The N-terminal methionine of the target, a PAAR motif-containing protein from Paenibacillus, marked out this site: a flexible, nonpolar side chain beside the edge of the protein's C-terminal strand.

Target sequence: MTGVAYKGSTLQESNKSGHVSYVERYQSGTECSSWDQFGNCTGYSPVYSTTTHTTGAKITGTVNSTSTVYVNGQPIASVSSPTQEQWVADPSPSPKLGGSIISISPGTSGSGSGQVSTGSSTVFVGGKAVSSITKNVTTHLSTTTPITSGSSNVFVN

Starting 76-residue minibinder: QSREEKFAEILEIVAKEAEKRGSGQIVANTKNGIYALFQYDDNSMELYEYDLEKGSRLVREYPKGSDLADVDFENQ

This is the structural model for those sequences.
Amino acid sequence: MTGVAYKGSTLQESNKSGHVSYVERYQSGTECSSWDQFGNCTGYSPVYSTTTHTTGAKITGTVNSTSTVYVNGQPIASVSSPTQEQWVADPSPSPKLGGSIISISPGTSGSGSGQVSTGSSTVFVGGKAVSSITKNVTTHLSTTTPITSGSSNVFVN
Amino acid sequence: QSREEKFAEILEIVAKEAEKRGSGQIVANTKNGIYALFQYDDNSMELYEYDLEKGSRLVREYPKGSDLADVDFENQ
Repeated sequence: MTGVAYKGSTLQESNKSGHVSYVERYQSGTECSSWDQFGNCTGYSPVYSTTTHTTGAKITGTVNSTSTVYVNGQPIASVSSPTQEQWVADPSPSPKLGGSIISISPGTSGSGSGQVSTGSSTVFVGGKAVSSITKNVTTHLSTTTPITSGSSNVFVN
Repeated sequence: QSREEKFAEILEIVAKEAEKRGSGQIVANTKNGIYALFQYDDNSMELYEYDLEKGSRLVREYPKGSDLADVDFENQ
């Protein structure tokens, strides 16, 4: 048996690999920009190229359940209860080739709502399994992560 | 024996009882006592008060088709 999950129950941090794509513009070489009468180069200009990198999203959040059943003053979580989640790029986008970052998609942070995906095999509210510490959430980025906090005095199997 | 140790023992007793009943279980440690709810497949429920010295006492029965929202652990 584990403590009943409810609004404000924490999620274990998870990572979505490759969620963020960013473009670096860097000097890849030089080219001749002026010539003498014999075809010899007399001046040079930089040549720039772009390349695309990826990084992950580090996701955190809490259960944001709504229910008519309360434990410790909070509405309990059940399967399908929503979450309130946020993510940051991790590691942060950074130049790899001495250039500059010229675009980032979808950005360096975001938010969304996932849902509680597992609960008790035997205890239900409104036909939905009551959820608890160690039960899973499917995040808005499709990672699976356990609930890490809940009631210290009300337990469910 | 501390209050937490007594509660841990009651949790184990209730877990064994729920297995015998073939039921789900919720256990609440309140200021008014320790309560165990057994929930059955037809949504009938039985609420017991547990005490290591006095044993268990049936507090209330909930008929077939009841919901967990009908249970008030604080007012038993």

All structures and binding effects described here were computed rather than measured.

The binder's first strand paired with that edge, with backbone hydrogen bonds from Val27 to target Phe155 and from Asn29 to target Asn153. On its first helix, Phe7 met target Phe155 and Leu11 met target Met1, while binder Gln39, Asp67 and Leu68 reached the target's Phe124–Gly126 loop. Each mutant was made from the best design so far, called the template.

## Mutant 1

Here Q25D+I26Q lowered predicted binding. In the template's first strand, Gln25 lay against target Met1 and Asn157, and Ile26 against target Val123 and Val156. The mutant could not be placed reliably. A polar group between those valines probably fitted poorly, though aspartate's low strand propensity could also have mattered.

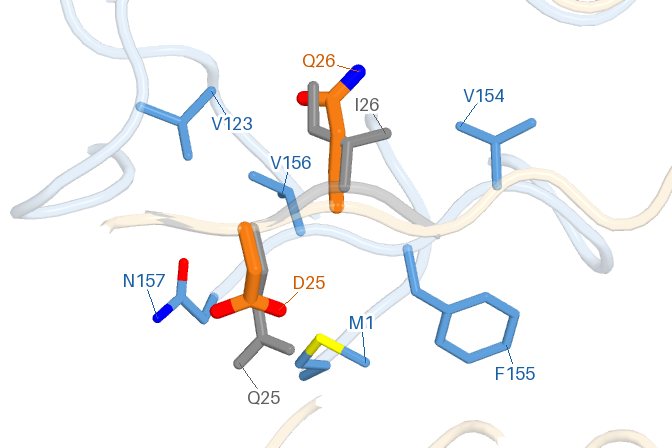
Q25D+I26Q overlaid on the template's pose near target Met1, Val123, Val156 and Asn157, with old side chains gray, new ones orange and target residues blue. The close-ups each come from a single predicted structure, whose polar contacts are dashed; a bond that most other predictions lack is treated as absent in the text.

## Mutant 2

What Q25A+Q39I did was greatly boost predicted binding. Ala25 gave up glutamine's packing for a backbone hydrogen bond with target Asn157, extending the strand pairing. On the second strand, Ile39 traded a hydrogen bond to the backbone of target Phe124 for nonpolar contact with Val123. Either change could have driven the gain, and both entered the template.

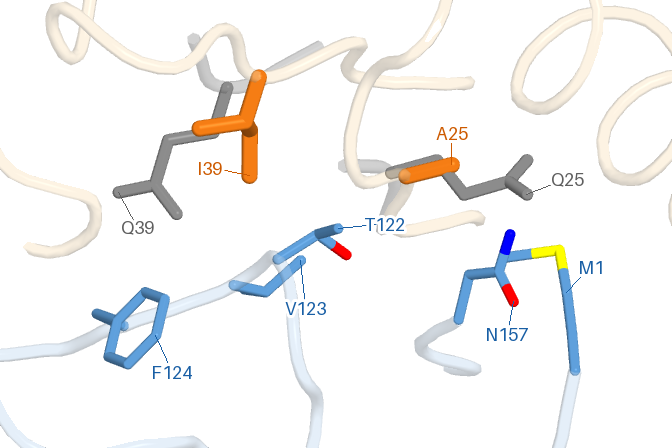
Q25A+Q39I with target Met1, Val123, Phe124 and Asn157.

## Mutant 3

The takeaway for V27A was that modelled binding improved. Ala27 kept valine's contact with target Met1 and its backbone bond to Phe155, while binder Leu11 regained contact with Met1. In this setting, the smaller side chain may have let the helix settle against the methionine. The change was carried forward.

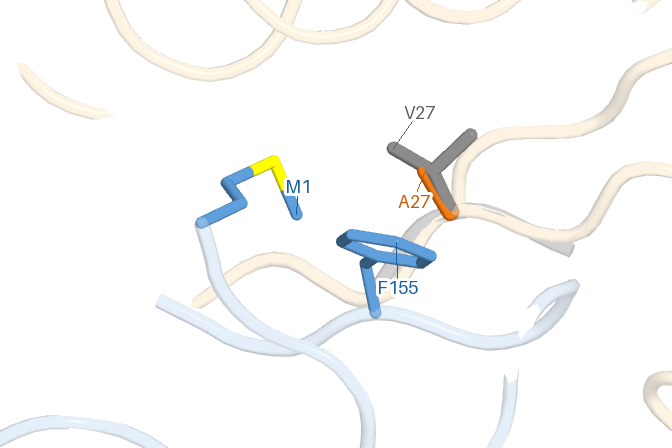
V27A beside target Met1 and Phe155.

## Mutant 4

The binder with L11M+A27V fell far short of the template in predicted binding. Val27 made the same contacts as alanine, but helix residues Met11 and Val14 both lost target Met1, with Met11 holding only Phe155. Looser helix packing was a plausible cause.

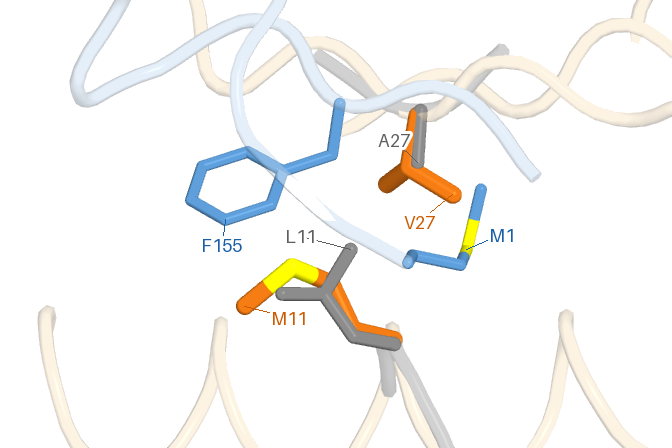
L11M+A27V beside target Met1 and Phe155.

## Mutant 5

For L11M alone, predicted affinity was down. Met11 again kept target Phe155 and lost Met1, suggesting that branched leucine bridged them better. The drop was smaller than in mutant 4, so valine at binder position 27 had apparently added to the cost there.

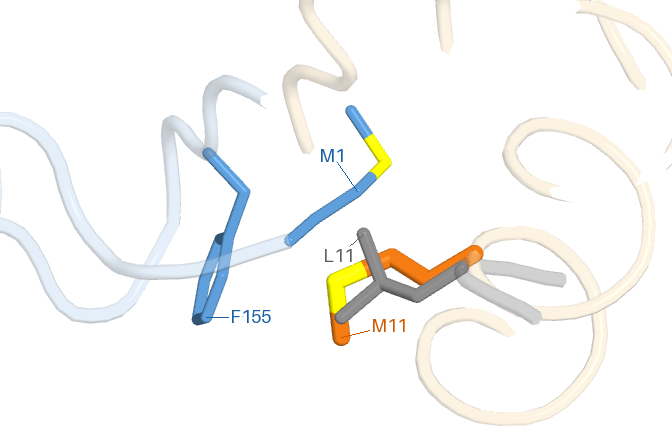
L11M beside target Met1 and Phe155.

## Mutant 6

Here I26Y+N29S sharply lowered computed binding. Binder Ile26 had sat against target Val123 and Val156, and Asn29 had both touched and hydrogen-bonded to target Asn153. No dependable complex emerged. Tyrosine may have been too large for its spot, or serine too short to replace asparagine.

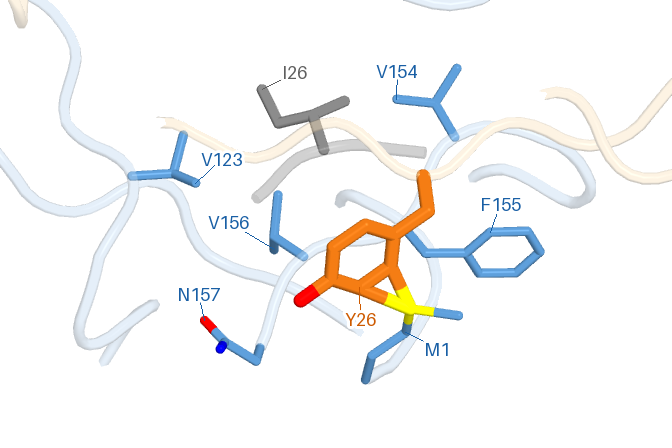
I26Y with target Val123 and the Val154–Asn157 stretch.

## Mutant 7

What G24S+A27I did was severely reduce expected binding. Binder Gly24 had skimmed target Thr122 and Val123, while Ala27 rested against target Met1. Extra bulk at either position might have disturbed the paired strand, but the mutant's placement was too uncertain to tell.

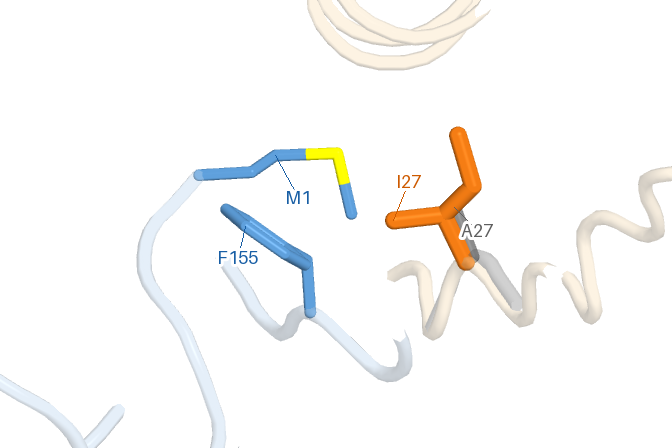
A27I overlaid on the template's pose, with target Met1 and Phe155.

## Mutant 8

The takeaway for A28Y+N43K was better predicted binding. Binder Ala28 had only grazed target Asn153 and Val154, whereas Tyr28 lay against Val154, plausibly covering more nonpolar surface. On the third strand, Lys43 just reached target Phe124, where asparagine had made no lasting contact. Binder Leu11 lost target Met1. Both changes joined the template, their separate contributions unknown.

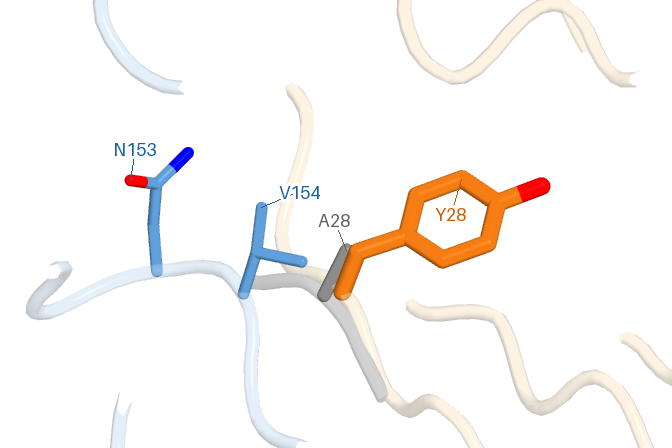
A28Y beside target Asn153 and Val154.

## Mutant 9

The binder with A15V+A25W was predicted to underperform the template. Trp25 spread across target Met1, Phe155, Val156 and Asn157 but lacked alanine's backbone bond to Asn157. Helix residue Val15 only brushed Met1, and binder Val14 and Ala27 lost it. New contacts, from Leu11 to target Met1 and Asp67 to target Gly126, evidently did not compensate.

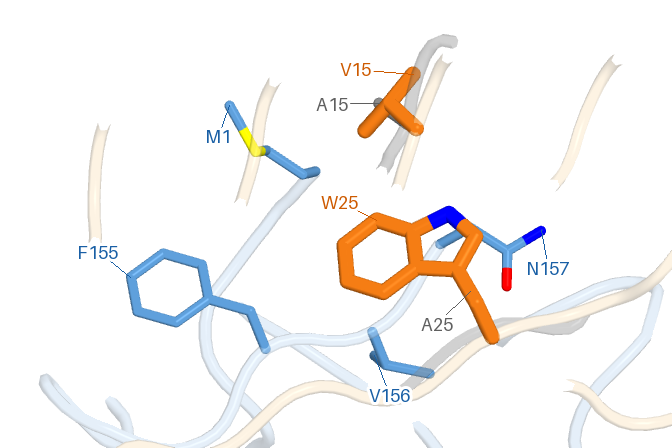
A15V+A25W with target Met1, Phe155, Val156 and Asn157.

## Mutant 10

For S23L+A27K, computed affinity was steeply down. Binder loop residue Ser23 had made only glancing contact with target Thr122 and Asn157, while Ala27 adjoined target Met1. The mutant found no convincing position. A charged lysine against methionine was a likely problem, although the leucine could not be ruled out.

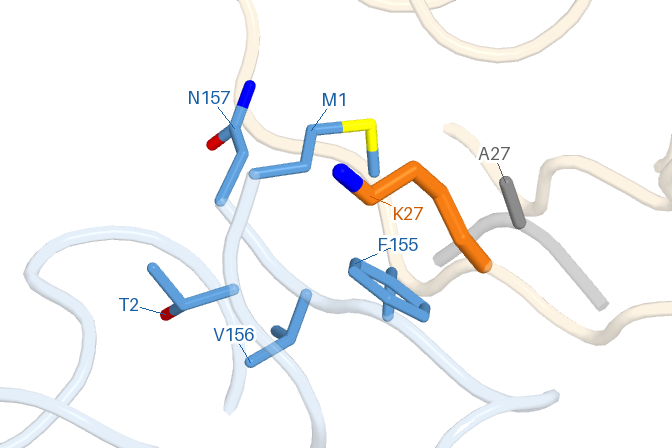
A27K overlaid on the template's pose, near target Met1, Thr2 and Phe155.

## Mutant 11

Here F7Y+G24E greatly lowered predicted binding. Binder Phe7 had rested on target Asn153 and Phe155, and Gly24 had lightly touched target Thr122, Val123 and Asn157. With no trustworthy structure, either an awkwardly buried hydroxyl or a crowded glutamate could have been responsible.

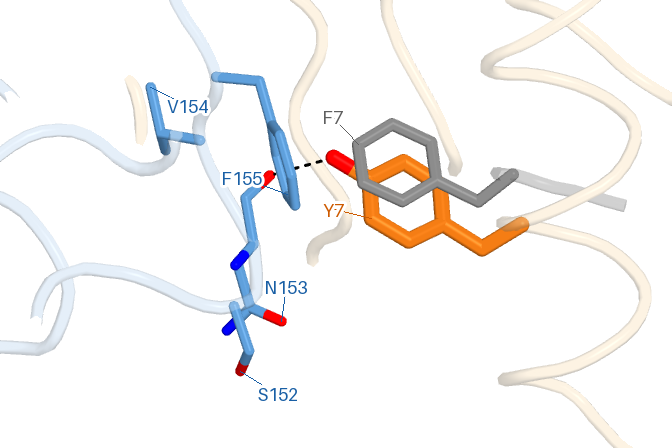
F7Y beside target Ser152, Asn153, Val154 and Phe155.

## Mutant 12

What A25Y+I39W did was cut modelled binding heavily. Tyr25 kept the backbone bond to target Asn157 and added packing against it and Met1, while Trp39 reached target Phe124 as well as Val123. However, binder Val14 and Ala15 lost Met1, and Ile26 shifted from target Val156 to Val154. The large rings may have gained contacts by displacing their neighbours.

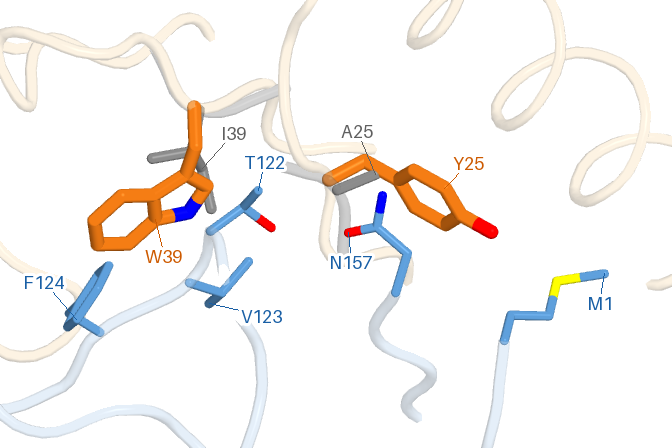
A25Y+I39W with target Met1, Val123, Phe124 and Asn157.

## Mutant 13

The takeaway for L11F+N29Y was that predicted binding deteriorated. Phe11 touched target Met1 as well as Phe155. Tyr29 kept the backbone pairing with target Asn153, engaged that residue further and hydrogen-bonded to the backbone of Ser152. Binder Ala69 and Phe73 also gained contacts, so the contacts did not explain the decline.

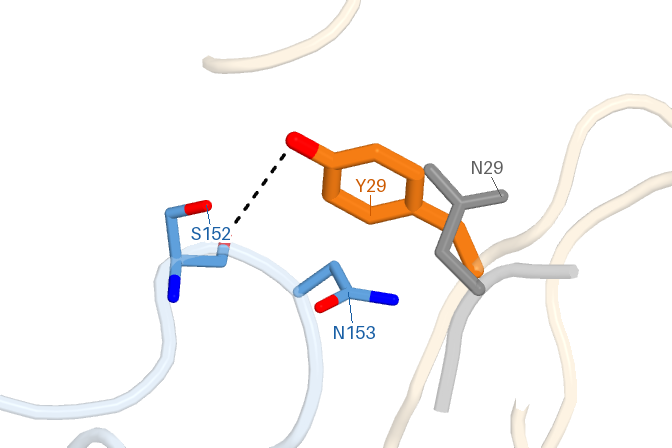
N29Y beside target Ser152 and Asn153.

## Mutant 14

The binder with A15V+A25V trailed the template by a wide margin in computed binding. Val15 still met target Met1, and Val25 added contact with it while keeping the backbone bond to Asn157. Branched side chains might have crowded the methionine, but the contacts showed no clear cause.

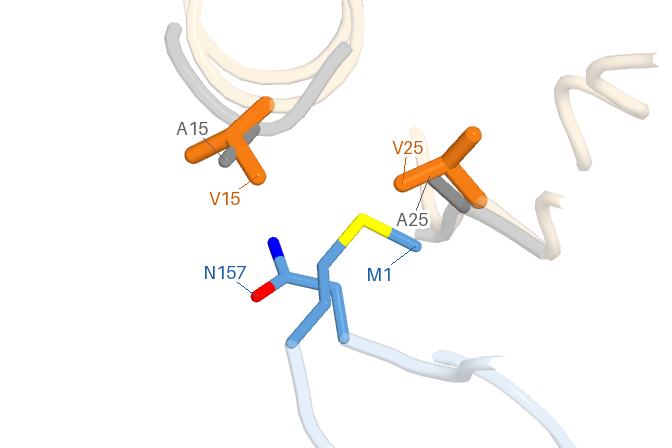
A15V+A25V beside target Met1 and Asn157.

## Mutant 15

For D67E+L68A, expected affinity was far lower. In the binder's loop, Leu68 had leaned on target Val125, whereas Ala68 merely grazed Phe124. Glu67, like the aspartate before it, made only faint contact, and binder Ile26 lost target Val156. Removing leucine's nonpolar cover probably hurt, though neither change was tested alone.

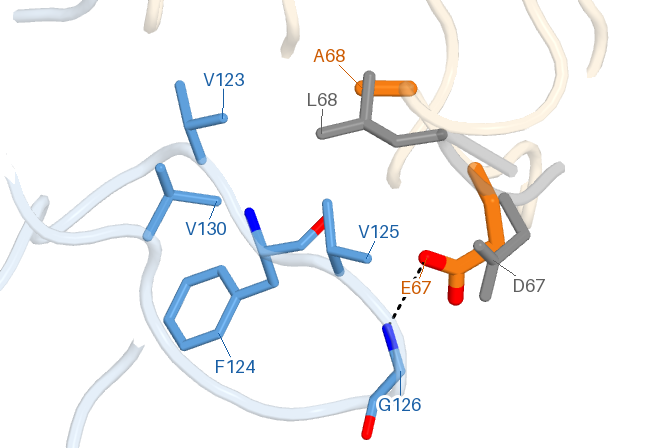
D67E+L68A beside target Val123–Gly126 and Val130.

## Mutant 16

Here V14I+A27Y lowered predicted binding drastically. Binder Val14 and Ala27 had both touched target Met1, from the helix and strand respectively. Enlarging them together left no reliable binding arrangement, perhaps because the methionine no longer had room.

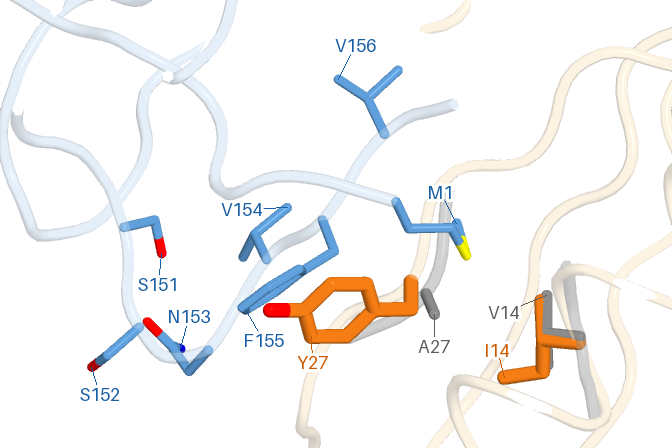
V14I+A27Y overlaid on the template's pose, with target Met1 and Ser151–Val156.

## Mutant 17

What A27V+I39Q did was boost predicted binding. Val27 kept the contact with target Met1 and the backbone bond to Phe155. Gln39 exchanged packing against target Val123 for its original hydrogen bond to the Phe124 backbone. Nearby, binder Lys43 settled against Phe124 and Asp67 bonded to the backbone of target Gly126, while Leu11 replaced Val14 against Met1. Since valine had been unfavourable earlier, the gain may have come from the loop contacts or from the altered setting with Tyr28 and Lys43. Both reversions were kept.

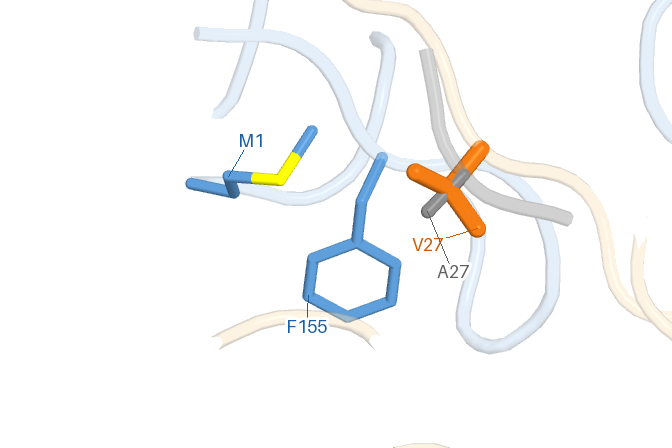
A27V beside target Met1 and Phe155.

## The final design and what the target favoured

Mutant 17 was the best overall and was predicted to bind far better than the start, from which it differed by Q25A+A28Y+N43K.

Final sequence: QSREEKFAEILEIVAKEAEKRGSGAIVYNTKNGIYALFQYDDKSMELYEYDLEKGSRLVREYPKGSDLADVDFENQ

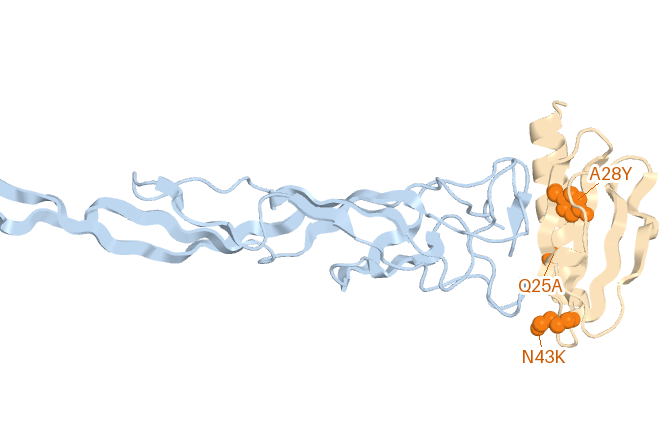
The final complex, with the target pale blue, the binder pale orange and side chains that differ from the start as orange spheres.

The predictions favoured a binder strand paired along the target's edge, with backbone bonds from positions 25, 27 and 29 to target Asn157, Phe155 and Asn153. The preferred side chains were alanine at 25, alanine or valine at 27 depending on context, and asparagine at 29. Between them, the larger Ile26 and Tyr28 covered target Val154 and Val156.

On one flank, binder Phe7, Leu11 and Ala15 offered a nonpolar face to target Phe155 and Met1. On the other, polar Gln39 and Asp67 bonded to the target loop's backbone, while Lys43, Leu68 and Phe73 lay against target Phe124, Val125 and Val69.

The predictions disfavoured methionine at binder position 11, along with mutants that added bulk at 15, 24 or 25, went larger than valine at 27, or replaced Ile26 or Leu68. Most of those changes came in pairs, so individual blame remained uncertain. Extra contacts alone were a poor guide, since several mutants gained them and were still predicted to bind less well.